A histidine on a strand near the end of the target, a putative lumazine-binding protein, stood out at the site: a helix and a loop of the starting 70-residue minibinder both gathered around it. All structures and changes in binding described here were computed, and none was measured at the bench.

Target sequence: MTVLTAETNIRILLQAYFDGLYTSDAQMLERVFHPHALYATAVDGQLVQRNMQDYLEVIRQRTSPASRHEPRTDLILQLEVLGPHTAFAKVQCSIAERHFTDLLSLVRVDGHWQIMAKVFHYEPLGVASCTS

Starting binder: MSEEELKKKIKEELKKYFYVELEVKDKEFLVAYFTSSKKWQLVIYSNNGKETEEIYEFFDLEELVKVILK

Predicted structure:
């Protein structure tokens, strides 16, 4: 697999990632992530970590951004293919008035690219404010 | 390979993975289904590595498979 082919395959996978988040499609996201993928963030200095079963259950139970007609701000900031089996992506999207930046590690196993780690940060969506 | 055999192969692979890579008549393809748009996506890769990939969308898997087998 060439670097150009890998980038194309990964960009298609990342589109599914964004769509799965937007529509809260846990079945699609289950195929985008490796079954043993890591999900982690820190909120107020405390670790939040989920296995894929727990993460996908959160997705299944939430009201989707699509059902709220939320605008999409999906963006791939960085995509680096490091070798035939390893890649990194830095991406952004907005969900429920939060702006997410995701650090995604990807692996190619059994001929398929999947997300192996999602570590992320979010901030409230900026609205112009007279206070600081 | 018949259209029905190819459709079945694609659907079986998509049970576990988001996309299917296929080689038919020395051409490489990628097939995926996006529930958000309710469209199938077909990528046809250049055989010489210089050309950009061709990307097509279909509402029906049958139409996509006909392009692969043409």

That histidine, H112, met binder residues E13, Y17 and Y19, while binder E21 formed a salt bridge with target R108. Binder F18 lay against target L13, A16, M28 and R31, and the binder's strands covered the target's helical surface from T5 to A16. Each candidate was built on the best design so far, called the working design, and every substitution was in the binder.

## Candidate 1: L30T

The L30T variant's affinity was estimated to be higher than that of the starting design. On the second strand, leucine had rested against target N9 and I12, whereas threonine made a hydrogen bond to N9. A small hydroxyl side chain probably suited that polar amide better than a hydrocarbon did. L30T was carried forward.

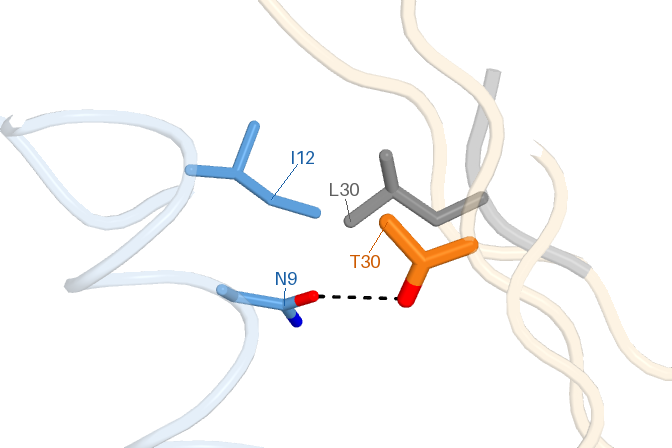
L30T beside target N9 and I12, with the old side chain gray, the new one orange and target residues blue. Here and below, any dashes link polar atoms that lie close in one sampled model; some don't hold up in repeat predictions, and the text doesn't count them.

## Candidate 2: E28Y/S36K

Predicted binding after E28Y/S36K was, tentatively, reduced. Loop residue S36 gave up its hydrogen bond to target D19, and the lysine brought a positive charge near target R72, suggesting repulsion. Y28, on the second strand, found no lasting partner. Neither substitution was tested alone, and both were dropped.

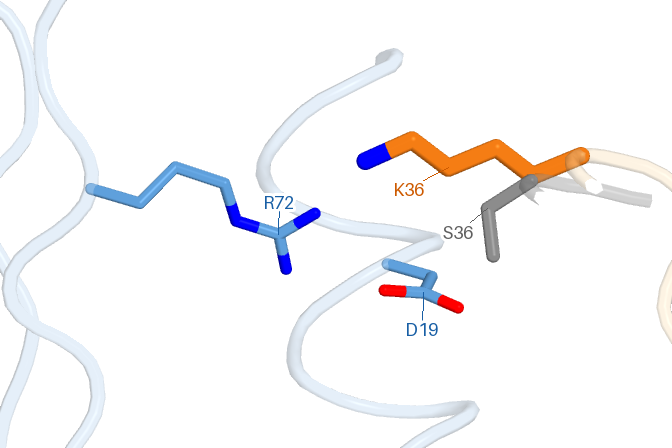
S36K with target D19 and R72.

## Candidate 3: Y45F/E53V

The modelling read Y45F/E53V as a probable gain in affinity. On the third strand, F45 stayed against target T5 and T8 but lost the tyrosine's hydrogen bond to N9. On the fourth, V53 kept contact with target L4 and let go of T8. This patch may have preferred nonpolar cover to hydrogen bonds that compete with water. Both substitutions joined L30T in the working design.

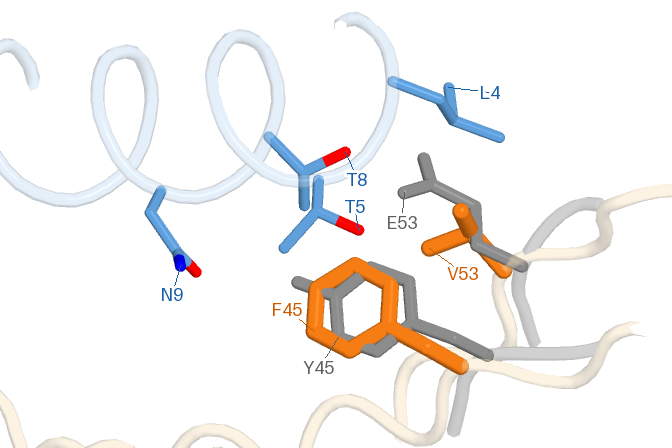
Y45F/E53V with target L4, T5, T8 and N9.

## Candidate 4: F34G

Once the binder acquired F34G, the complex was expected to be less stable. The second-strand phenylalanine had covered target I12 and Q15, and glycine left no side chain to do so. Binder Y19 also lost its backbone hydrogen bond to target H112. Lost packing, perhaps with a looser strand, was the likely cost, and F34 stayed.

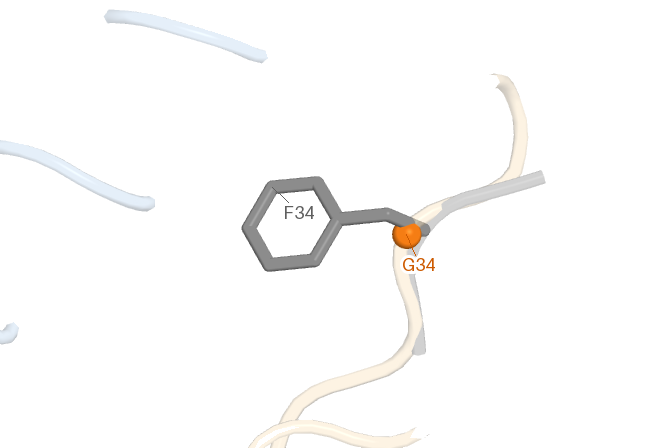
F34G, with the old binder laid onto the new pose and no target residue close enough to draw.

## Candidate 5: L14K/K16E

With L14K/K16E installed in its first helix, the binder was predicted to be about equivalent. Position 14 bonded to target R31 through its backbone, which lysine could supply as well as leucine. Position 16 only grazed target R31 and Q114 with either charge. The pair was not kept.

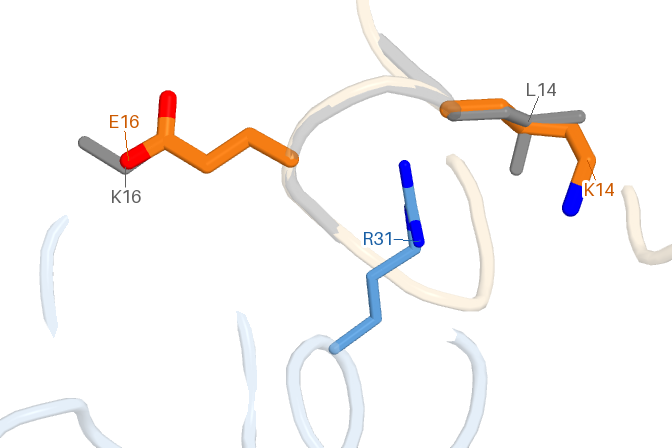
L14K/K16E with target R31.

## Candidate 6: K16Q/Y17F/E21R/E51M

The affinity of K16Q/Y17F/E21R/E51M was estimated to be lower than the working design's. On the first strand, E21 had hydrogen-bonded to target N9 and paired with R108; arginine lost both interactions and set like charges side by side. That reversal was the likeliest culprit, since Q16 and F17 behaved like their predecessors and M51 added contact with target L4. The set was discarded.

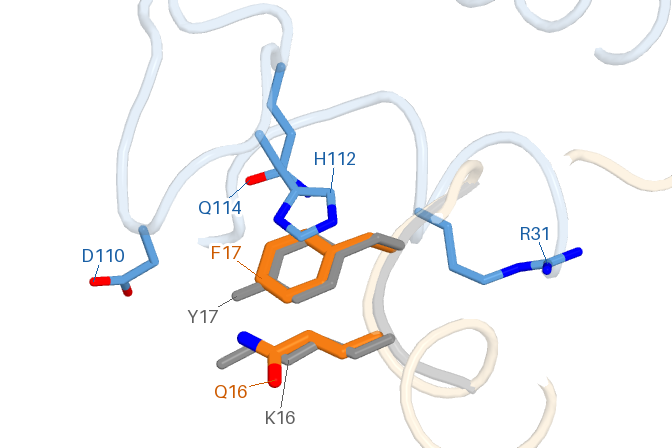
Y17F and K16Q with target R31, D110, H112 and Q114.

## Candidate 7: E13S/Y17E/F45L/E51S

Computed binding after E13S/Y17E/F45L/E51S appeared greatly reduced, and the candidate was dropped. S13 lost the hydrogen bond to target H112, while E17 left target Q114 but gained a backbone bond to R31. L45 still touched target T5 and T8, and S51 remained peripheral. Removing aromatic rings at 17 and 45 may have mattered, but the contacts did not fully explain so large a fall.

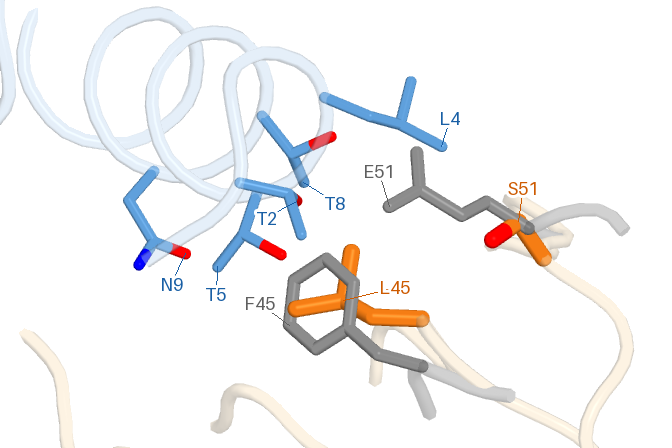
F45L and E51S with target T2, L4, T5, T8 and N9.

## Candidate 8: K16Y/Y19F/F45I/E51T

The prediction for K16Y/Y19F/F45I/E51T was a probable large loss in affinity. Loop residue Y19 had made a backbone hydrogen bond with target H112 and bonded to the backbone of W113. Phenylalanine, lacking the hydroxyl, settled against target N9, L13 and W113 with neither bond. I45 lost target T8, T51 reached target L4, and Y16 stayed at the margin. The lost bonds were a plausible cause, though not an isolated one. Nothing was retained.

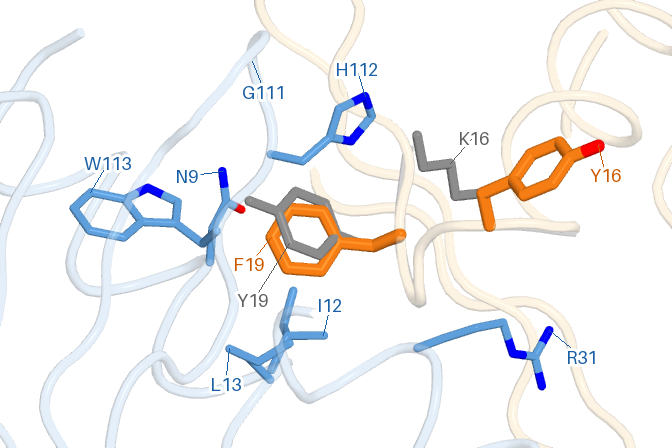
Y19F and K16Y with target N9, I12, L13, R31, G111, H112 and W113.

## Candidate 9: E13N/K16R

Given E13N/K16R, the complex was expected to be about as stable as before. N13 no longer hydrogen-bonded to target H112, and R16 merely brushed target R31, D110 and Q114. The helix's bond to the histidine therefore seemed dispensable. The working design stood.

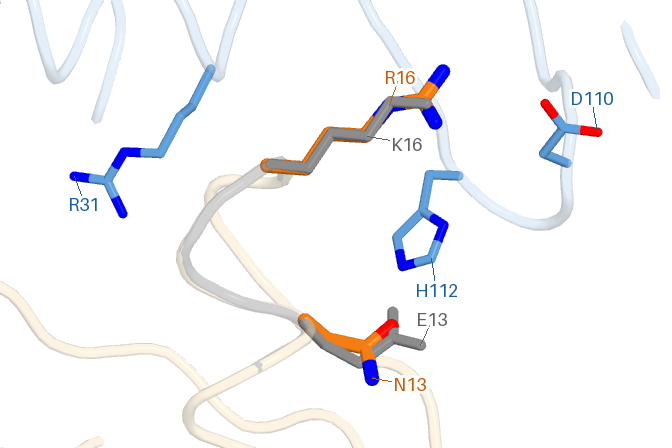
K16R and E13N with target R31, D110 and H112.

## Candidate 10: V43E

With V43E installed, the binder was predicted to be far inferior. The third-strand valine had sat just within reach of target T8 and I12. Glutamate gained a hydrogen bond to T8, but the binder's loop contacts shifted, and Y19 lost its backbone bond to target H112. The new bond probably could not repay the cost of drawing a charge out of water into this space. V43 stayed.

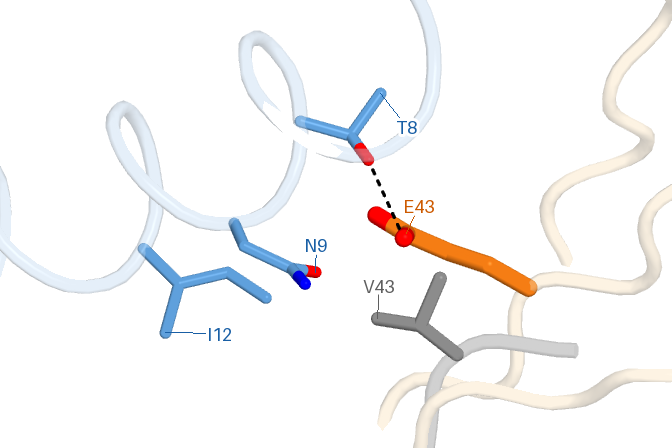
V43E with target T8, N9 and I12.

## Candidate 11: E21Q/E51L

The E21Q/E51L variant's estimated affinity was close to that of the working design. Q21 kept the hydrogen bond to target N9 without the salt bridge to R108, while L51, on the fourth strand, leaned on target T2 and L4. Either both changes mattered little or they offset each other. Neither was adopted from this candidate.

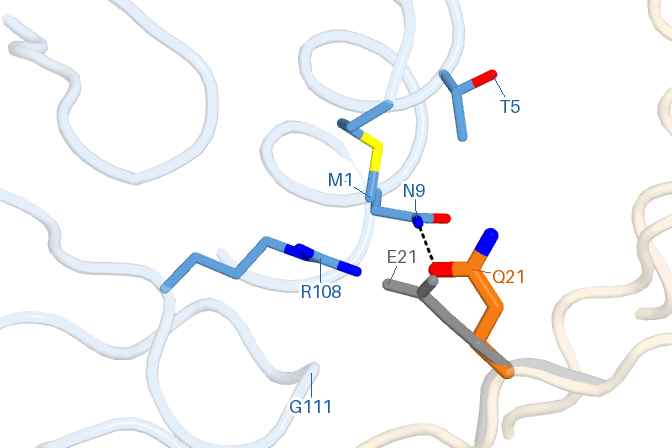
E21Q with target M1, T5, N9, R108 and G111.

## Candidate 12: E28D

Modelled binding after E28D was, tentatively, unchanged. Glutamate had scarcely reached target T5, and the shorter aspartate had no consistent contact, so there was apparently little to lose. E28 remained.

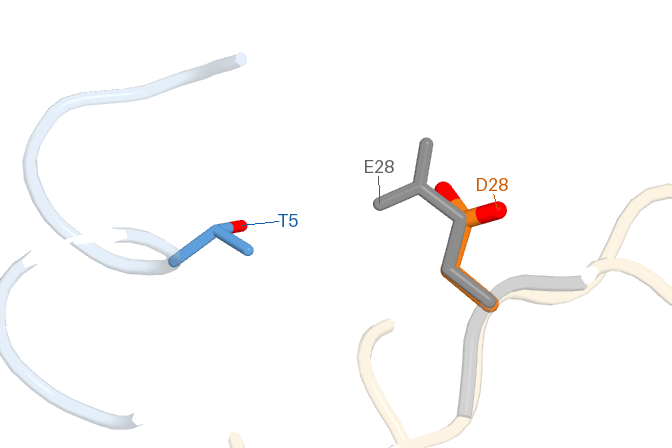
E28D with target T5.

## Candidate 13: Y17L/Y19N/S36G/F45V

Y17L/Y19N/S36G/F45V read as a probable steep loss in predicted affinity and was rejected. It removed the tyrosines around target H112, the serine bonded to target D19 and the ring over target T5 and T8. The variant could not be placed reliably on the target, so its contacts were unknown and no single substitution could be blamed.

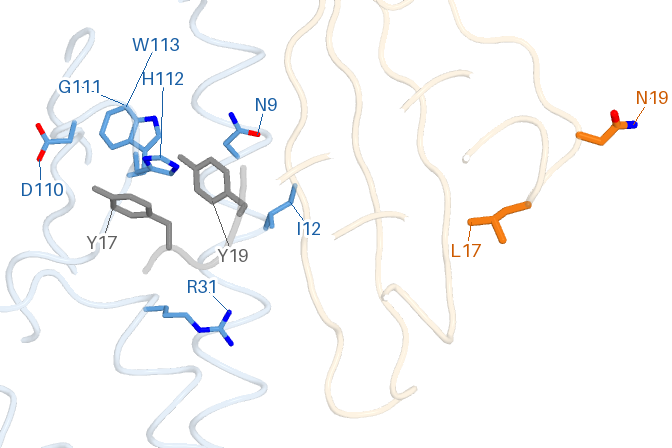
Y19N and Y17L, laid onto the earlier design's pose, with target N9, I12, R31, D110, G111, H112 and W113.

## Candidate 14: Y17I/F18M/E21N/Q41E

With the binder carrying Y17I/F18M/E21N/Q41E, the complex was expected to be less stable. In the loop, M18 occupied roughly the phenylalanine's patch, and I17 kept target H112 but lost Q114. N21 lost the salt bridge to target R108, while third-strand E41 formed one with target R11. Binder E13 and Y19 both lost hydrogen bonds to target H112, so disruption there may have outweighed the gains. The set was dropped.

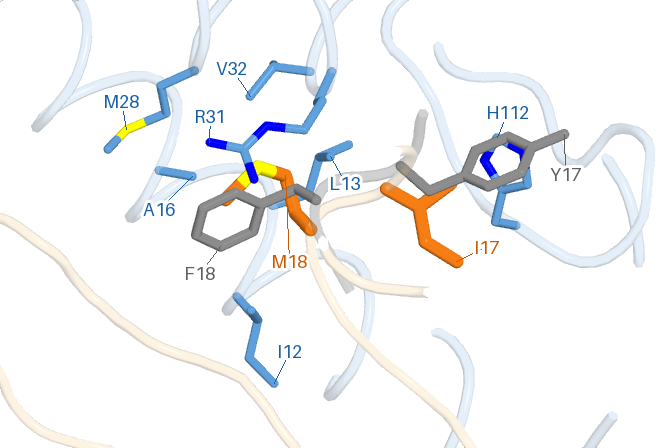
F18M and Y17I with target I12, L13, A16, M28, R31, V32 and H112.

## Candidate 15: K15E/T30S

Installing K15E/T30S gave a binder predicted to be roughly equivalent. Serine preserved the hydrogen bond to target N9, supporting the idea that the hydroxyl was what counted at position 30. Helix position 15 only skimmed target R31 before and after. The working design kept K15 and T30.

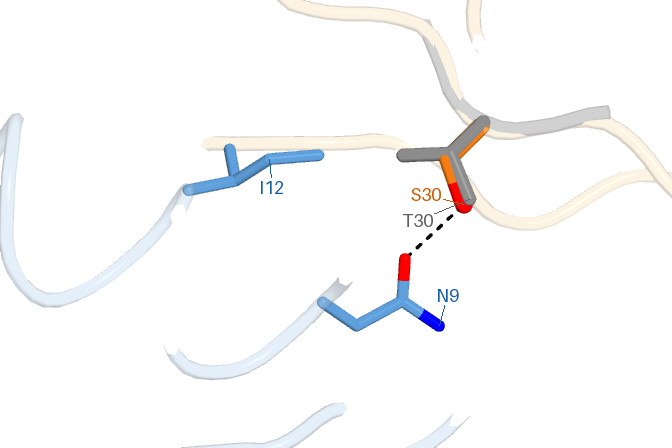
T30S with target N9 and I12.

## Candidate 16: E51Q

The affinity of E51Q was estimated to be near the working design's. Glutamine hydrogen-bonded to target T2 and lay against T2 and L4, which glutamate had hardly touched. Contacts so near the target's chain end may have been too exposed to add much, and the substitution was left out.

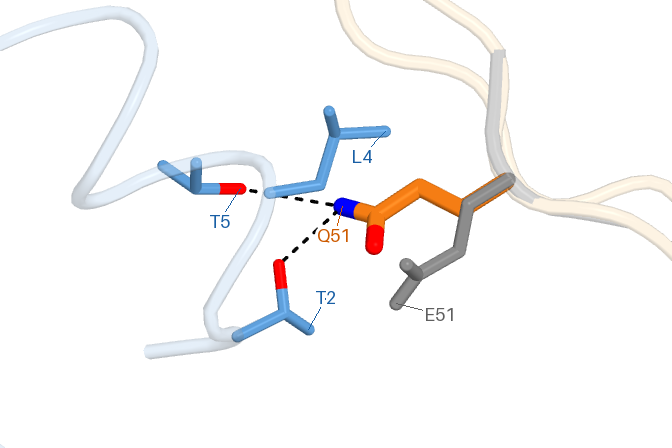
E51Q with target T2, L4 and T5.

## Candidate 17: Y19K/V20L/F34L/E51D

Predicted binding after Y19K/V20L/F34L/E51D looked sharply reduced, and no dependable pose emerged. V20 and E51 had been marginal, whereas Y19 had bonded to target H112 and W113, and F34 had covered target I12 and Q15. Losing those aromatics was the likeliest explanation. The candidate was set aside.

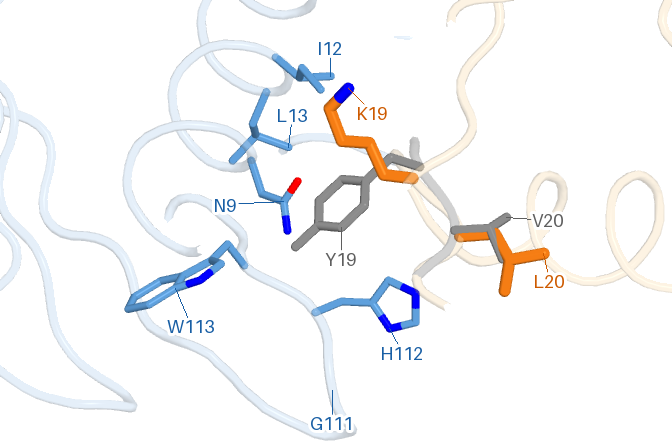
Y19K and V20L, laid onto the earlier design's pose, with target N9, I12, L13, G111, H112 and W113.

## Candidate 18: F18W/F34I/F45S/T52V

The computed verdict on F18W/F34I/F45S/T52V was probably a large loss in affinity. W18 kept the phenylalanine's contacts and added target L13, but I34 lost target I12 and Q15, and S45 lost target T8. Position 52 stayed out of the interface. The bigger loop residue apparently could not make up for the rings missing from the strands, and nothing was kept.

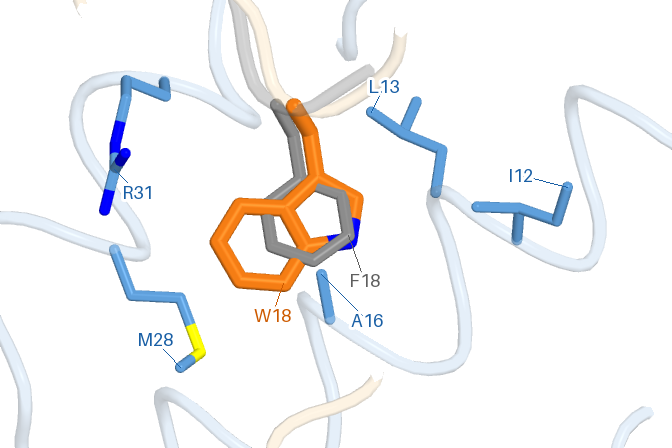
F18W with target I12, L13, A16, M28 and R31.

## Candidate 19: F18A/K25R/S36V/E51L

Once the binder acquired F18A/K25R/S36V/E51L, the complex was expected to be more stable. A18 gave up most of the phenylalanine's packing, and loop position 25 remained away from the target. V36 traded a hydrogen bond to target D19 for packing against it, and L51 covered target T2 and L4. Binder T35 also met target M28, and binder V43 met target T8. A smaller residue at 18 may have let the surfaces settle together, but no substitution could be credited alone. All four were kept.

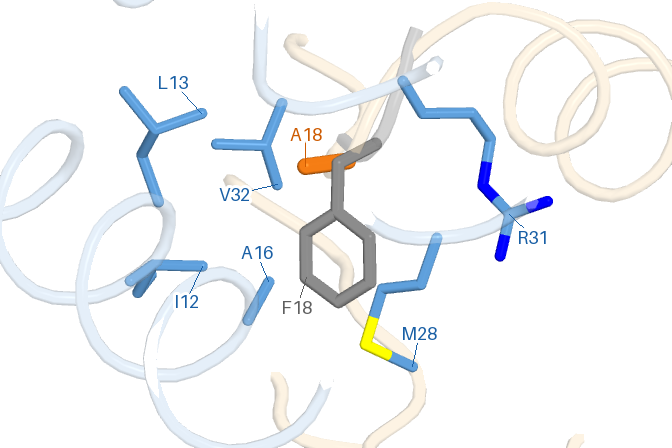
F18A with target I12, L13, A16, M28, R31 and V32.

## What the target wanted

The best design overall carried F18A/K25R/L30T/S36V/Y45F/E51L/E53V. It was predicted to bind far better than the start, with a confidently modelled interface.

Final binder: MSEEELKKKIKEELKKYAYVELEVRDKEFTVAYFTVSKKWQLVIFSNNGKLTVEIYEFFDLEELVKVILK

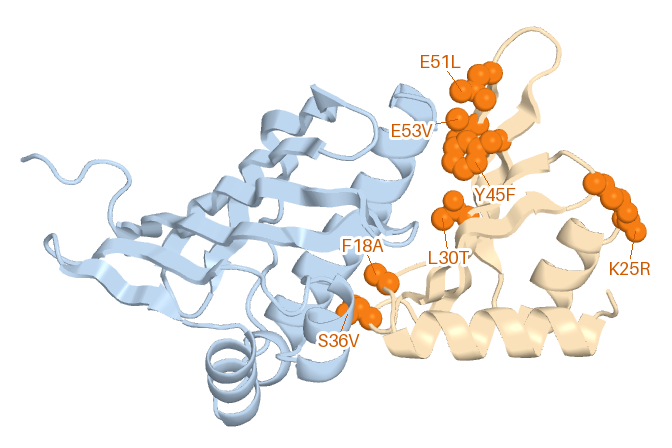
The final complex, with the target pale blue, the binder pale orange and side chains that differ from the start as orange spheres.

The predictions favored an aromatic framework on the binder: tyrosine at 19 to hydrogen-bond with target H112 and W113, phenylalanine at 34 over target I12 and Q15, and phenylalanine at 45 over target T5 and T8. Y17 beside target H112 was also present in every improved design. Of these, only F34 was tested alone. Bulk at 18 was not required, despite its broad contact.

Between the rings, the predictions favored a small hydroxyl residue at 30 for target N9, and glutamate, or possibly glutamine, at 21 near target N9 and R108. Aliphatic side chains at 36, 51 and 53 accompanied gains, while helix positions 13 to 16 tolerated several substitutions.

They argued against glutamate at 43, against stripping the rings from 19, 34 or 45 and, less certainly, against positive charges at 21 or 36, which faced target arginines. An extra hydrogen bond alone did not ensure better predicted binding; the side chain that made it also had to suit its surroundings.